The target is a bacterial DUF488 domain-containing protein.

Target sequence: MLYTASFYHPDHWVGTAYRISRAHPRGQRTNWETQPFLYPSRQLLTEYRDGDVDFAGLTERYREELRTNYNWEADFQDWLNSLKPDEDYTLLCFEPEGEPCHRRVAAAWLLETLPELKLGQMR

Starting minibinder sequence: QMSEEEREEEILYNLARIYYRRSKNDPEAKEIFYELARFVFEVDDDEEEDEEDFFEAIGAYLQ

Computed backbone of the complex, before any changes:
Amino acid sequence: MLYTASFYHPDHWVGTAYRISRAHPRGQRTNWETQPFLYPSRQLLTEYRDGDVDFAGLTERYREELRTNYNWEADFQDWLNSLKPDEDYTLLCFEPEGEPCHRRVAAAWLLETLPELKLGQMR
Amino acid sequence: QMSEEEREEEILYNLARIYYRRSKNDPEAKEIFYELARFVFEVDDDEEEDEEDFFEAIGAYLQ
């Protein structure tokens, strides 16, 4: 099943955890994997930070970035094919539970792209 | 249930968010944010980022 969680609530991490942000908490456990193909681009992060796009604009652009990676990056396709419907995965980033975060956009995109993958819980 | 260390890490993260938001209008808060951010956050070693790029990337997550 697929989950999302904050770095700061490791009691909510289920199965294999993937960090999908370029930065992470200092001194955190290293029991996560990284998935750079799920990182928003540096340019998109800068635009969002500066207020040039809102979260709706980030969502639209980030989904375009994921589609581009899916279409053109063999390593990303290989990773997607390695995901098993009977295993659990958690996407990690900084934002508190309930706040806008790209991790929920990534999770929704994965569920659309991998129809055998089931939603656990988005936090 | 979170450990005491995990709760302390979340407190430091929330403090960094407070100083980040204040830093937009307060140079003293900006200096405190920079010091706090180096203590709270880290970027992967294989990325070639200078100090300014580091704080630019972090700011997207502290809105």

All structures and binding outcomes here are computed predictions, not measurements.

What does E10V+F39V+Y61F do to the starting design, our first parent? Predicted affinity falls. Binder Val10 still touches target Tyr8 but cannot keep the glutamate's hydrogen bond to His9. Binder Phe61 stays against target Cys93 and Phe94 but lacks the hydroxyl that bonded to the Arg22 backbone. Losing these polar links may be the cost.

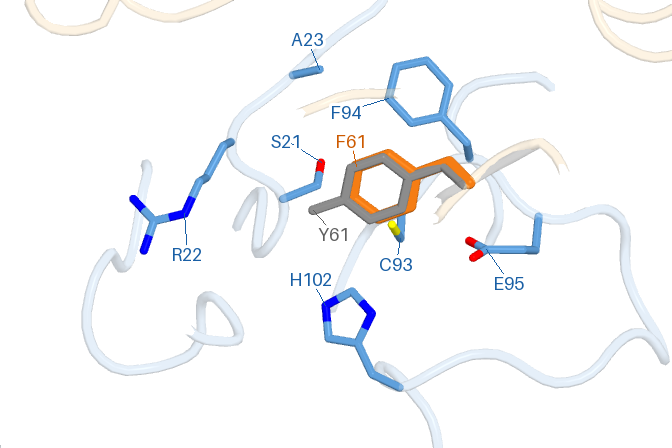
Y61F beside target Arg22, Cys93 and Phe94, with the old side chain gray, the new one orange and target residues blue. The close-ups each come from a single predicted structure, whose polar contacts are dashed; only those that persist from model to model count as bonds in the text.

How about E6L+F39D+F41Q? This set is predicted to weaken binding, and the binder cannot be placed reliably. In the parent, Phe41 on the binder's strand rests against target Phe94, and polar glutamine is plausibly a poor substitute for that ring.

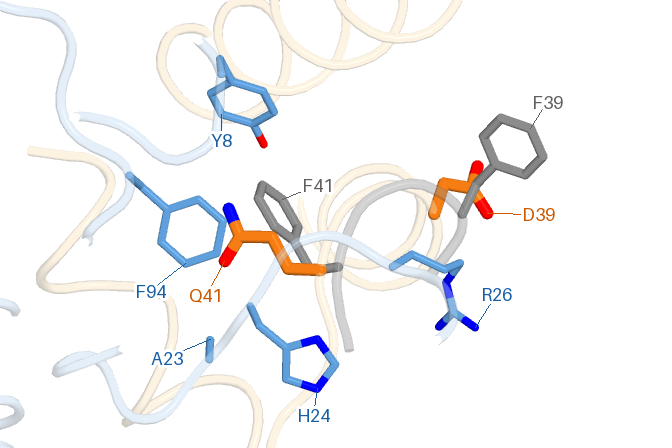
F41Q and F39D with target Tyr8, Arg26 and Phe94.

What follows from E9R+F41V+E42T? Predicted binding is reduced, with no dependable arrangement to inspect. The binder gives up both the Phe41 ring and the Glu42 charge that pairs with target Arg26. Valine and threonine generally suit strands, so the missing side-chain interactions seem a likelier problem than the backbone.

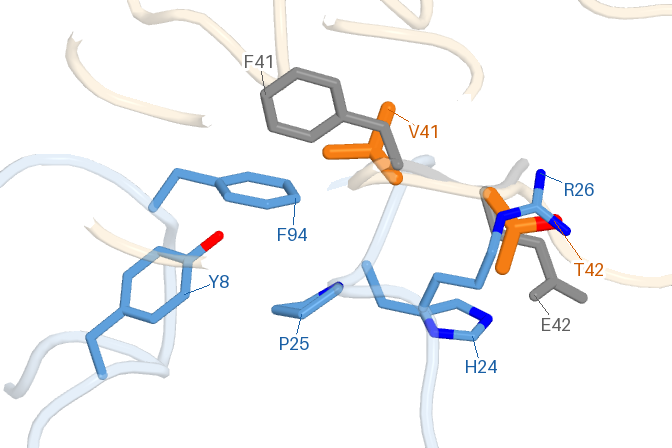
E42T and F41V with target His24, Arg26 and Phe94.

Where does E9V+E42W+Q63D take us? Predicted affinity falls sharply, and the binder's position becomes uncertain. The parent's Glu42 lies along target His24 and Arg26. Bulky, neutral tryptophan cannot replace its salt bridge, although the other edits may share the blame.

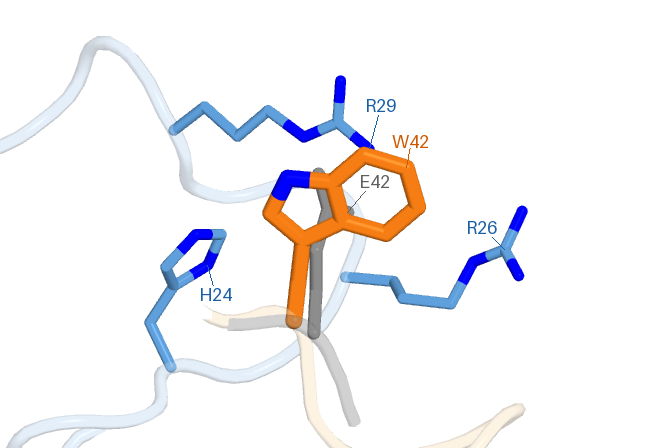
E42W with target His24, Arg26 and Arg29.

What should we expect of V40L+E42P+E56D? It is predicted to be very damaging, and no trustworthy complex emerges. In the parent, binder Val40 and Glu42 form backbone-to-backbone hydrogen bonds with target Arg26 and His24, respectively. Proline lacks an amide hydrogen and restricts the chain, so it probably disrupts this pairing.

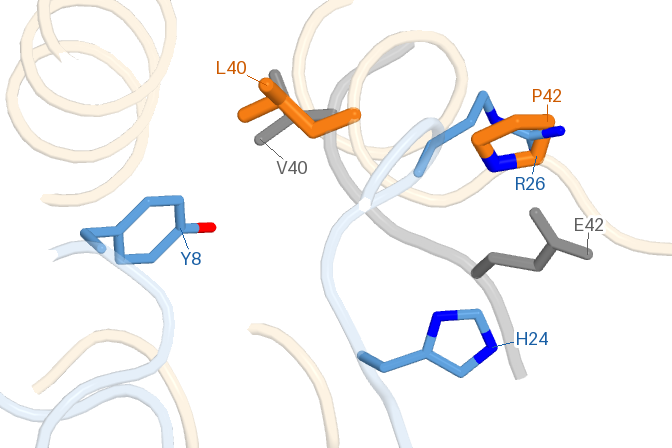
E42P and V40L laid onto the parent's pose, with target Tyr8, His24 and Arg26.

And E31R+V40M+Q63L? Predicted binding is much weaker, without a settled placement. The parent's terminal Gln63 hydrogen-bonds to the backbone of target Tyr48 and Arg49, which a leucine side chain could not do. That may contribute, but this round cannot separate the edits.

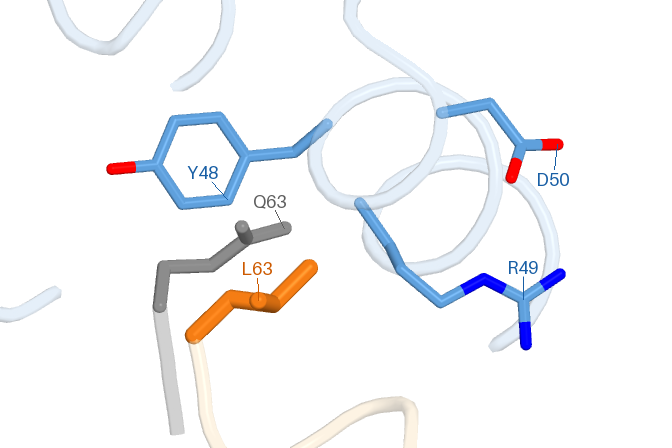
Q63L with target Tyr48, Arg49 and Asp50.

What happens when the binder's first helix takes E6W+E10Q+Y13M? Predicted affinity drops. Binder Trp6 spreads beyond target Pro10 onto neighbors including Phe7, Tyr8 and Trp13. Yet binder Gln10 loses the hydrogen bond to target His9, and binder Met13 no longer reaches target Pro96. The added packing apparently fails to repay these losses.

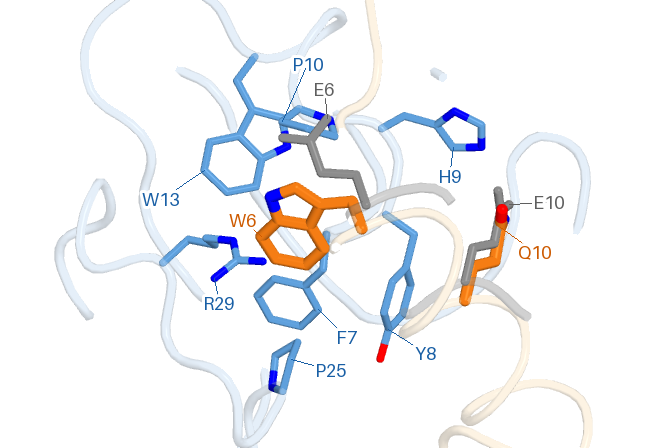
E6W and E10Q with target Phe7, Tyr8, His9, Pro10 and Trp13.

How does F39W+D44L+Y61V fare? It is predicted to weaken binding greatly, leaving the docking unresolved. Leucine cannot reproduce the salt bridge from binder Asp44 to target Arg19. Valine is probably also too small to replace binder Tyr61, whose ring spans target Ser21, Leu45, Cys93 and Phe94.

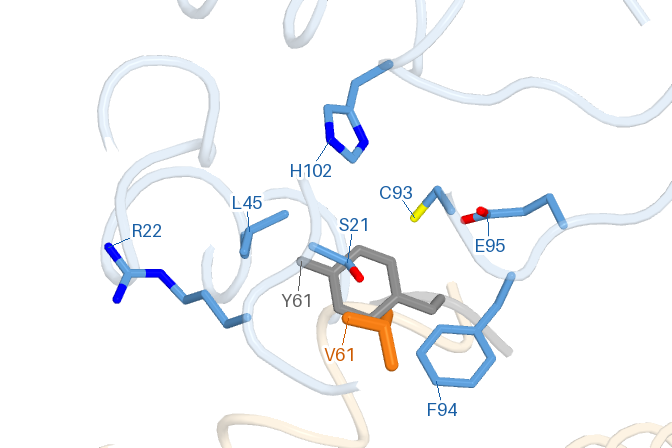
Y61V with target Ser21, Leu45, Cys93 and Phe94.

What about E47Q+E49K+I58M? Predicted binding is severely reduced, and no reliable pose remains. The parent's Glu47 pairs with target Arg22 and Arg42, while its Glu49 has no lasting partner. A less acidic loop may suit this arginine-rich surface poorly, though replacing binder Ile58, which touches target Ala23, could also matter.

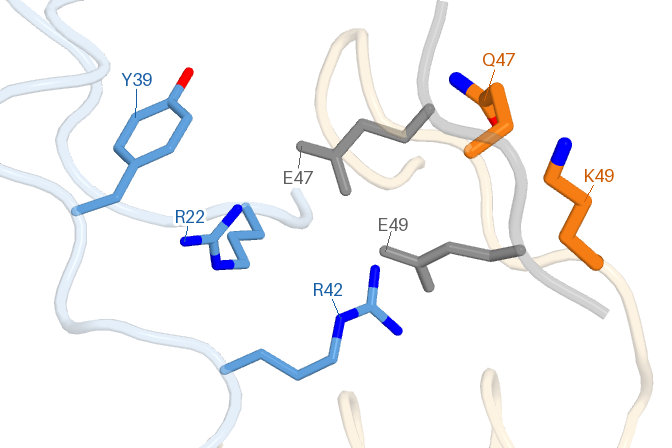
E47Q and E49K laid onto the parent's pose, with target Arg22, Tyr39 and Arg42.

What comes of Y13F+V40M+Y61F? Predicted affinity falls steeply, and the binding geometry is uncertain. Both binder tyrosines keep their rings but shed their hydroxyls, including the one bonded to target Arg22. Y61F and V40M each appear in earlier unfavorable sets, but the contacts do not explain a drop this large.

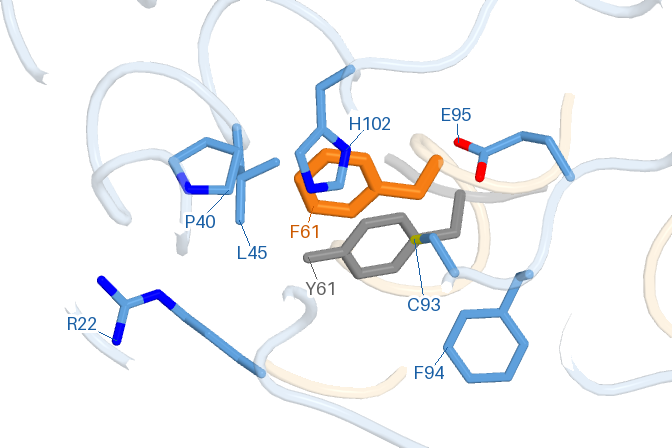
Y61F laid onto the parent's pose, with target Arg22, Leu45 and Phe94.

What would you predict for V40N+A57E+A60P? It is predicted to strengthen binding greatly, and this design becomes the parent. In the binder's third helix, Ala57 had no steady partner, whereas Glu57 forms a salt bridge with target Arg42. Binder Pro60 keeps alanine's contact with target Leu45 and adds Arg49, while binder Asn40 preserves the backbone bond to target Arg26. The new charge pair and packing plausibly drive the gain, even though binder Glu47 lets go of target Arg22, but no edit is tested alone.

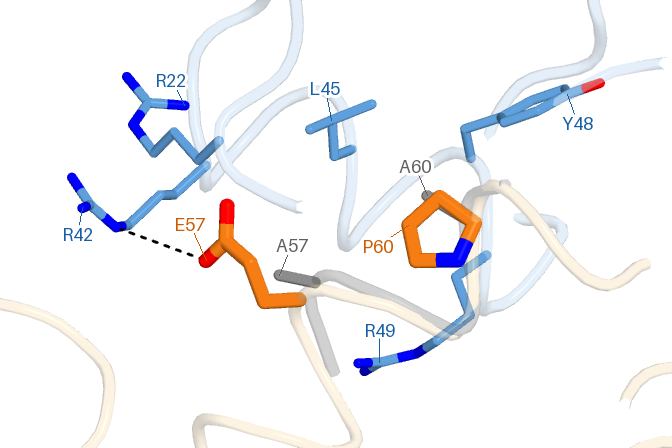
A60P and A57E with target Arg42, Leu45 and Arg49.

How does this parent respond to M2E+F41I+Q63K? Predicted binding is weaker. Binder Glu2 loses methionine's contacts with target His9 and Asp11, perhaps repelled by the aspartate, and binder Lys63 leaves the likewise positive target Arg49. Binder Ile41 still reaches target Phe94, but the pose shifts and the first helix loses some packing on target Tyr8 and Pro10.

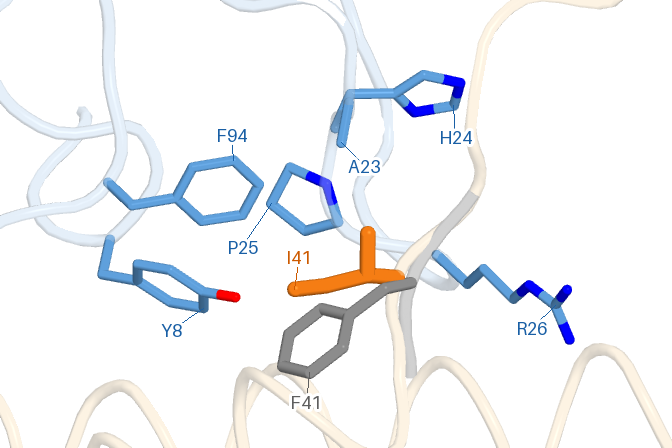
F41I with target Ala23, Arg26 and Phe94.

What is the effect of M2N+E10S+E57D? Predicted binding is essentially unchanged, and the parent stays. Binder Asn2 and Asp57 have no consistent partners, and binder Ser10 only grazes target Gly27 instead of engaging Tyr8 and His9. The binder sits differently here, so we cannot conclude that those contacts are dispensable in the parent's pose.

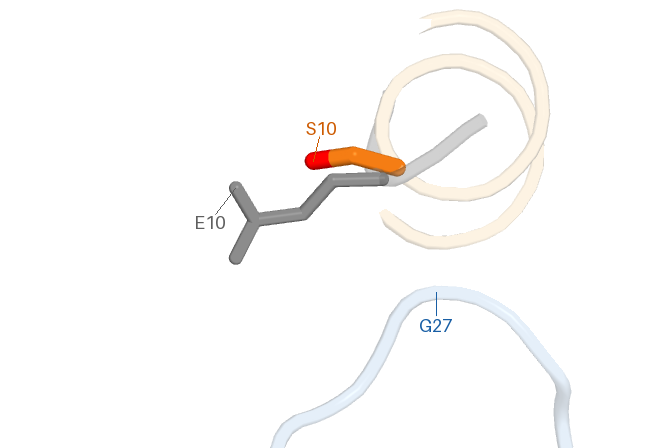
E10S near target Gly27, with the old binder laid onto the new pose.

Where does R17W+E42K+P60F lead? Predicted affinity falls a long way. Binder Trp17 loses arginine's salt bridge to target Glu99 and its contact with Pro96. Binder Lys42 keeps the backbone bond to target His24 but cannot form a salt bridge with Arg26, and binder Phe60 trades target Leu45 for Thr46. The broken charge pairs are a likely cause.

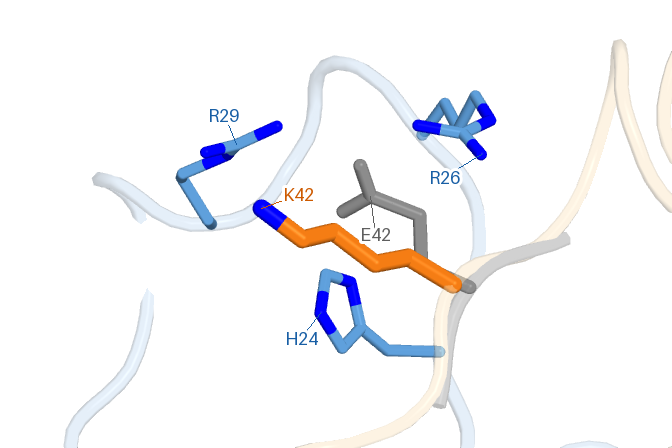
E42K with target His24, Arg26 and Arg29.

And if the edits are E9M+D44K+D46L? They are predicted to be damaging. Binder Lys44 retains a backbone bond to target Arg22 but puts a positive charge beside Arg19, where aspartate made a salt bridge. That repulsion seems the best explanation, since binder Met9 still meets target Tyr8 and binder position 46 has no steady contact either way.

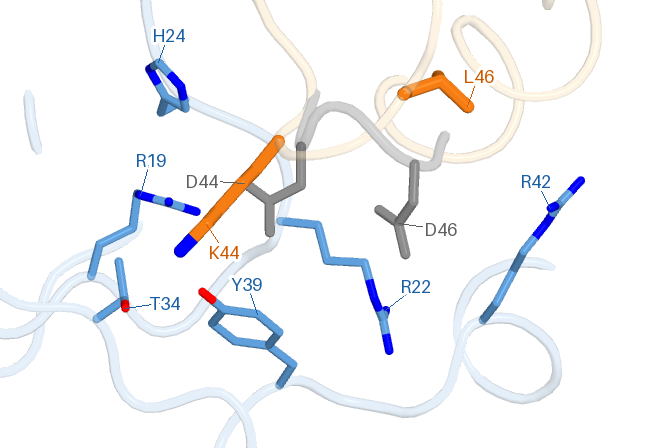
D44K and D46L with target Arg19, Arg22 and Tyr39.

What do we get from Y13F+D44I+E57L? Predicted binding is far weaker, with no credible placement. Hydrophobic side chains replace the binder acids that pair with target Arg19 and Arg42, probably leaving those charges less well compensated.

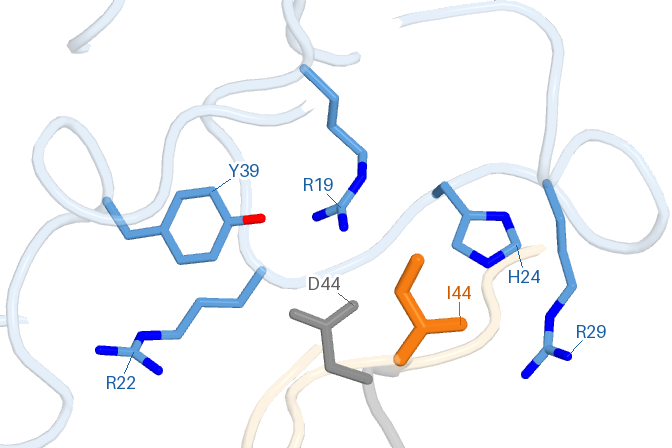
D44I with target Arg19, Arg22 and His24.

How does Q1Y+E57R+Q63M compare with the parent? Predicted binding is greatly reduced. Binder Met63 exchanges target Arg49 for Leu45, Tyr48, Leu58 and His102, reasonable company for a hydrophobic side chain. However, binder Arg57 now faces the like charge of target Arg42, and binder Glu10 loses target His9. These penalties may outweigh the new packing.

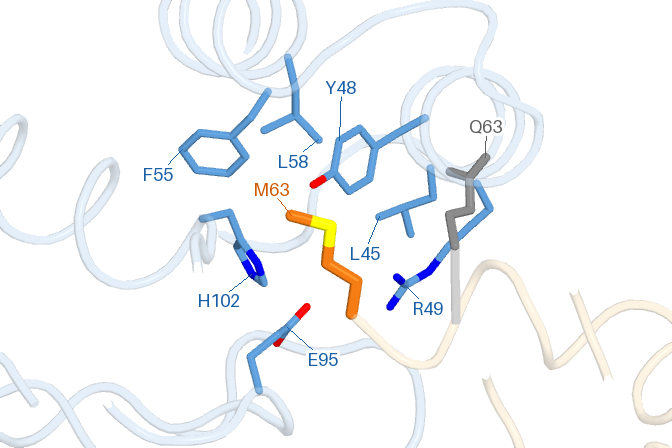
Q63M with target Leu45, Tyr48, Leu58 and His102, the old binder laid onto the new pose.

What happens with M2Y+D44W+Y61Q? This round is predicted to be highly damaging. The binder adopts another pose, in which its Tyr2 and Gln61 make no lasting contact and its Trp44 merely brushes target Arg19 and Arg22. Removing a salt bridge and an aromatic anchor together plausibly undermines the parent's arrangement.

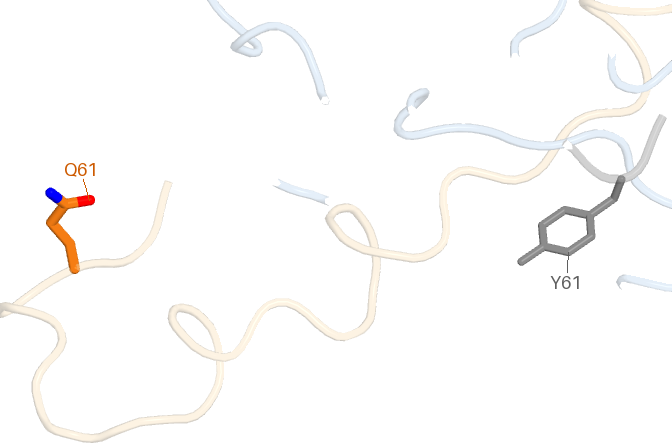
Y61Q with the old binder laid onto the new pose and no target residue close enough to draw.

What does M2Q+F39K+E56N bring? Predicted affinity rises, and these edits are carried forward. Where methionine offered only packing, binder Gln2 hydrogen-bonds to target His9 and the Tyr8 backbone, and its own backbone bonds to target Asp11. Binder Asn56 keeps glutamate's contacts with target Arg49, and binder Lys39, like the phenylalanine before it, only skims target Arg26. Binder Glu10 loses its packing on target His9 but keeps the hydrogen bond. The new bonds from Gln2 are the most visible explanation, though the other edits may contribute.

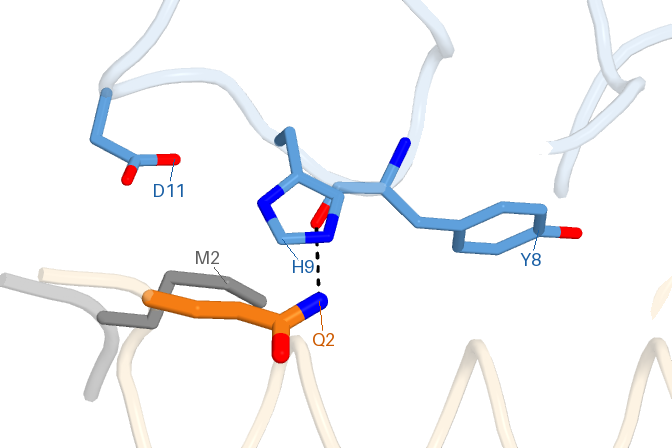
M2Q with target Tyr8, His9 and Asp11.

The best design overall therefore carries M2Q+F39K+V40N+E56N+A57E+A60P. Its interface is confidently modelled, and its predicted binding is much stronger than that of the starting design.

Final sequence: QQSEEEREEEILYNLARIYYRRSKNDPEAKEIFYELARKNFEVDDDEEEDEEDFFNEIGPYLQ

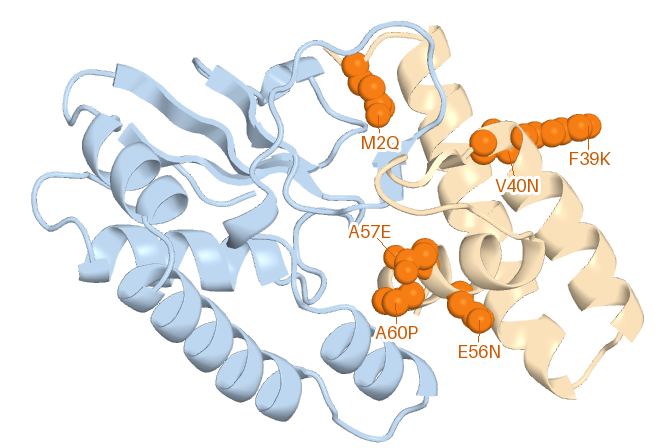
The whole final complex, with the target pale blue, the binder pale orange and side chains that differ from the start as orange spheres.

So what does this target want from a binder? Because the edits come in groups, the preferences at single positions are inferences. The predictions favor acids facing the target's arginines: binder Glu42 at target Arg26, binder Asp44 at target Arg19 and binder Glu57 at target Arg42. Binder Arg17 supplies the opposite pairing with target Glu99. They also favor a binder backbone that can hydrogen-bond, from positions 40 to 44, along target Arg26, His24 and Arg22.

For packing, the favored designs keep the binder's aromatic Tyr13, Phe41 and Tyr61 around target Phe94, and add a compact Pro60 against target Leu45 and Arg49. At the edges they use hydrogen-bonding residues, with binder Gln2 and Glu10 at target His9, and binder Gln63 at target Tyr48 and Arg49.

The predictions disfavor positive or hydrophobic replacements for the binder acids at 42, 44 and 57, proline in the pairing strand, and trimming of the aromatic anchors. They also warn against buying extra hydrophobic contact at the price of an existing salt bridge or hydrogen bond.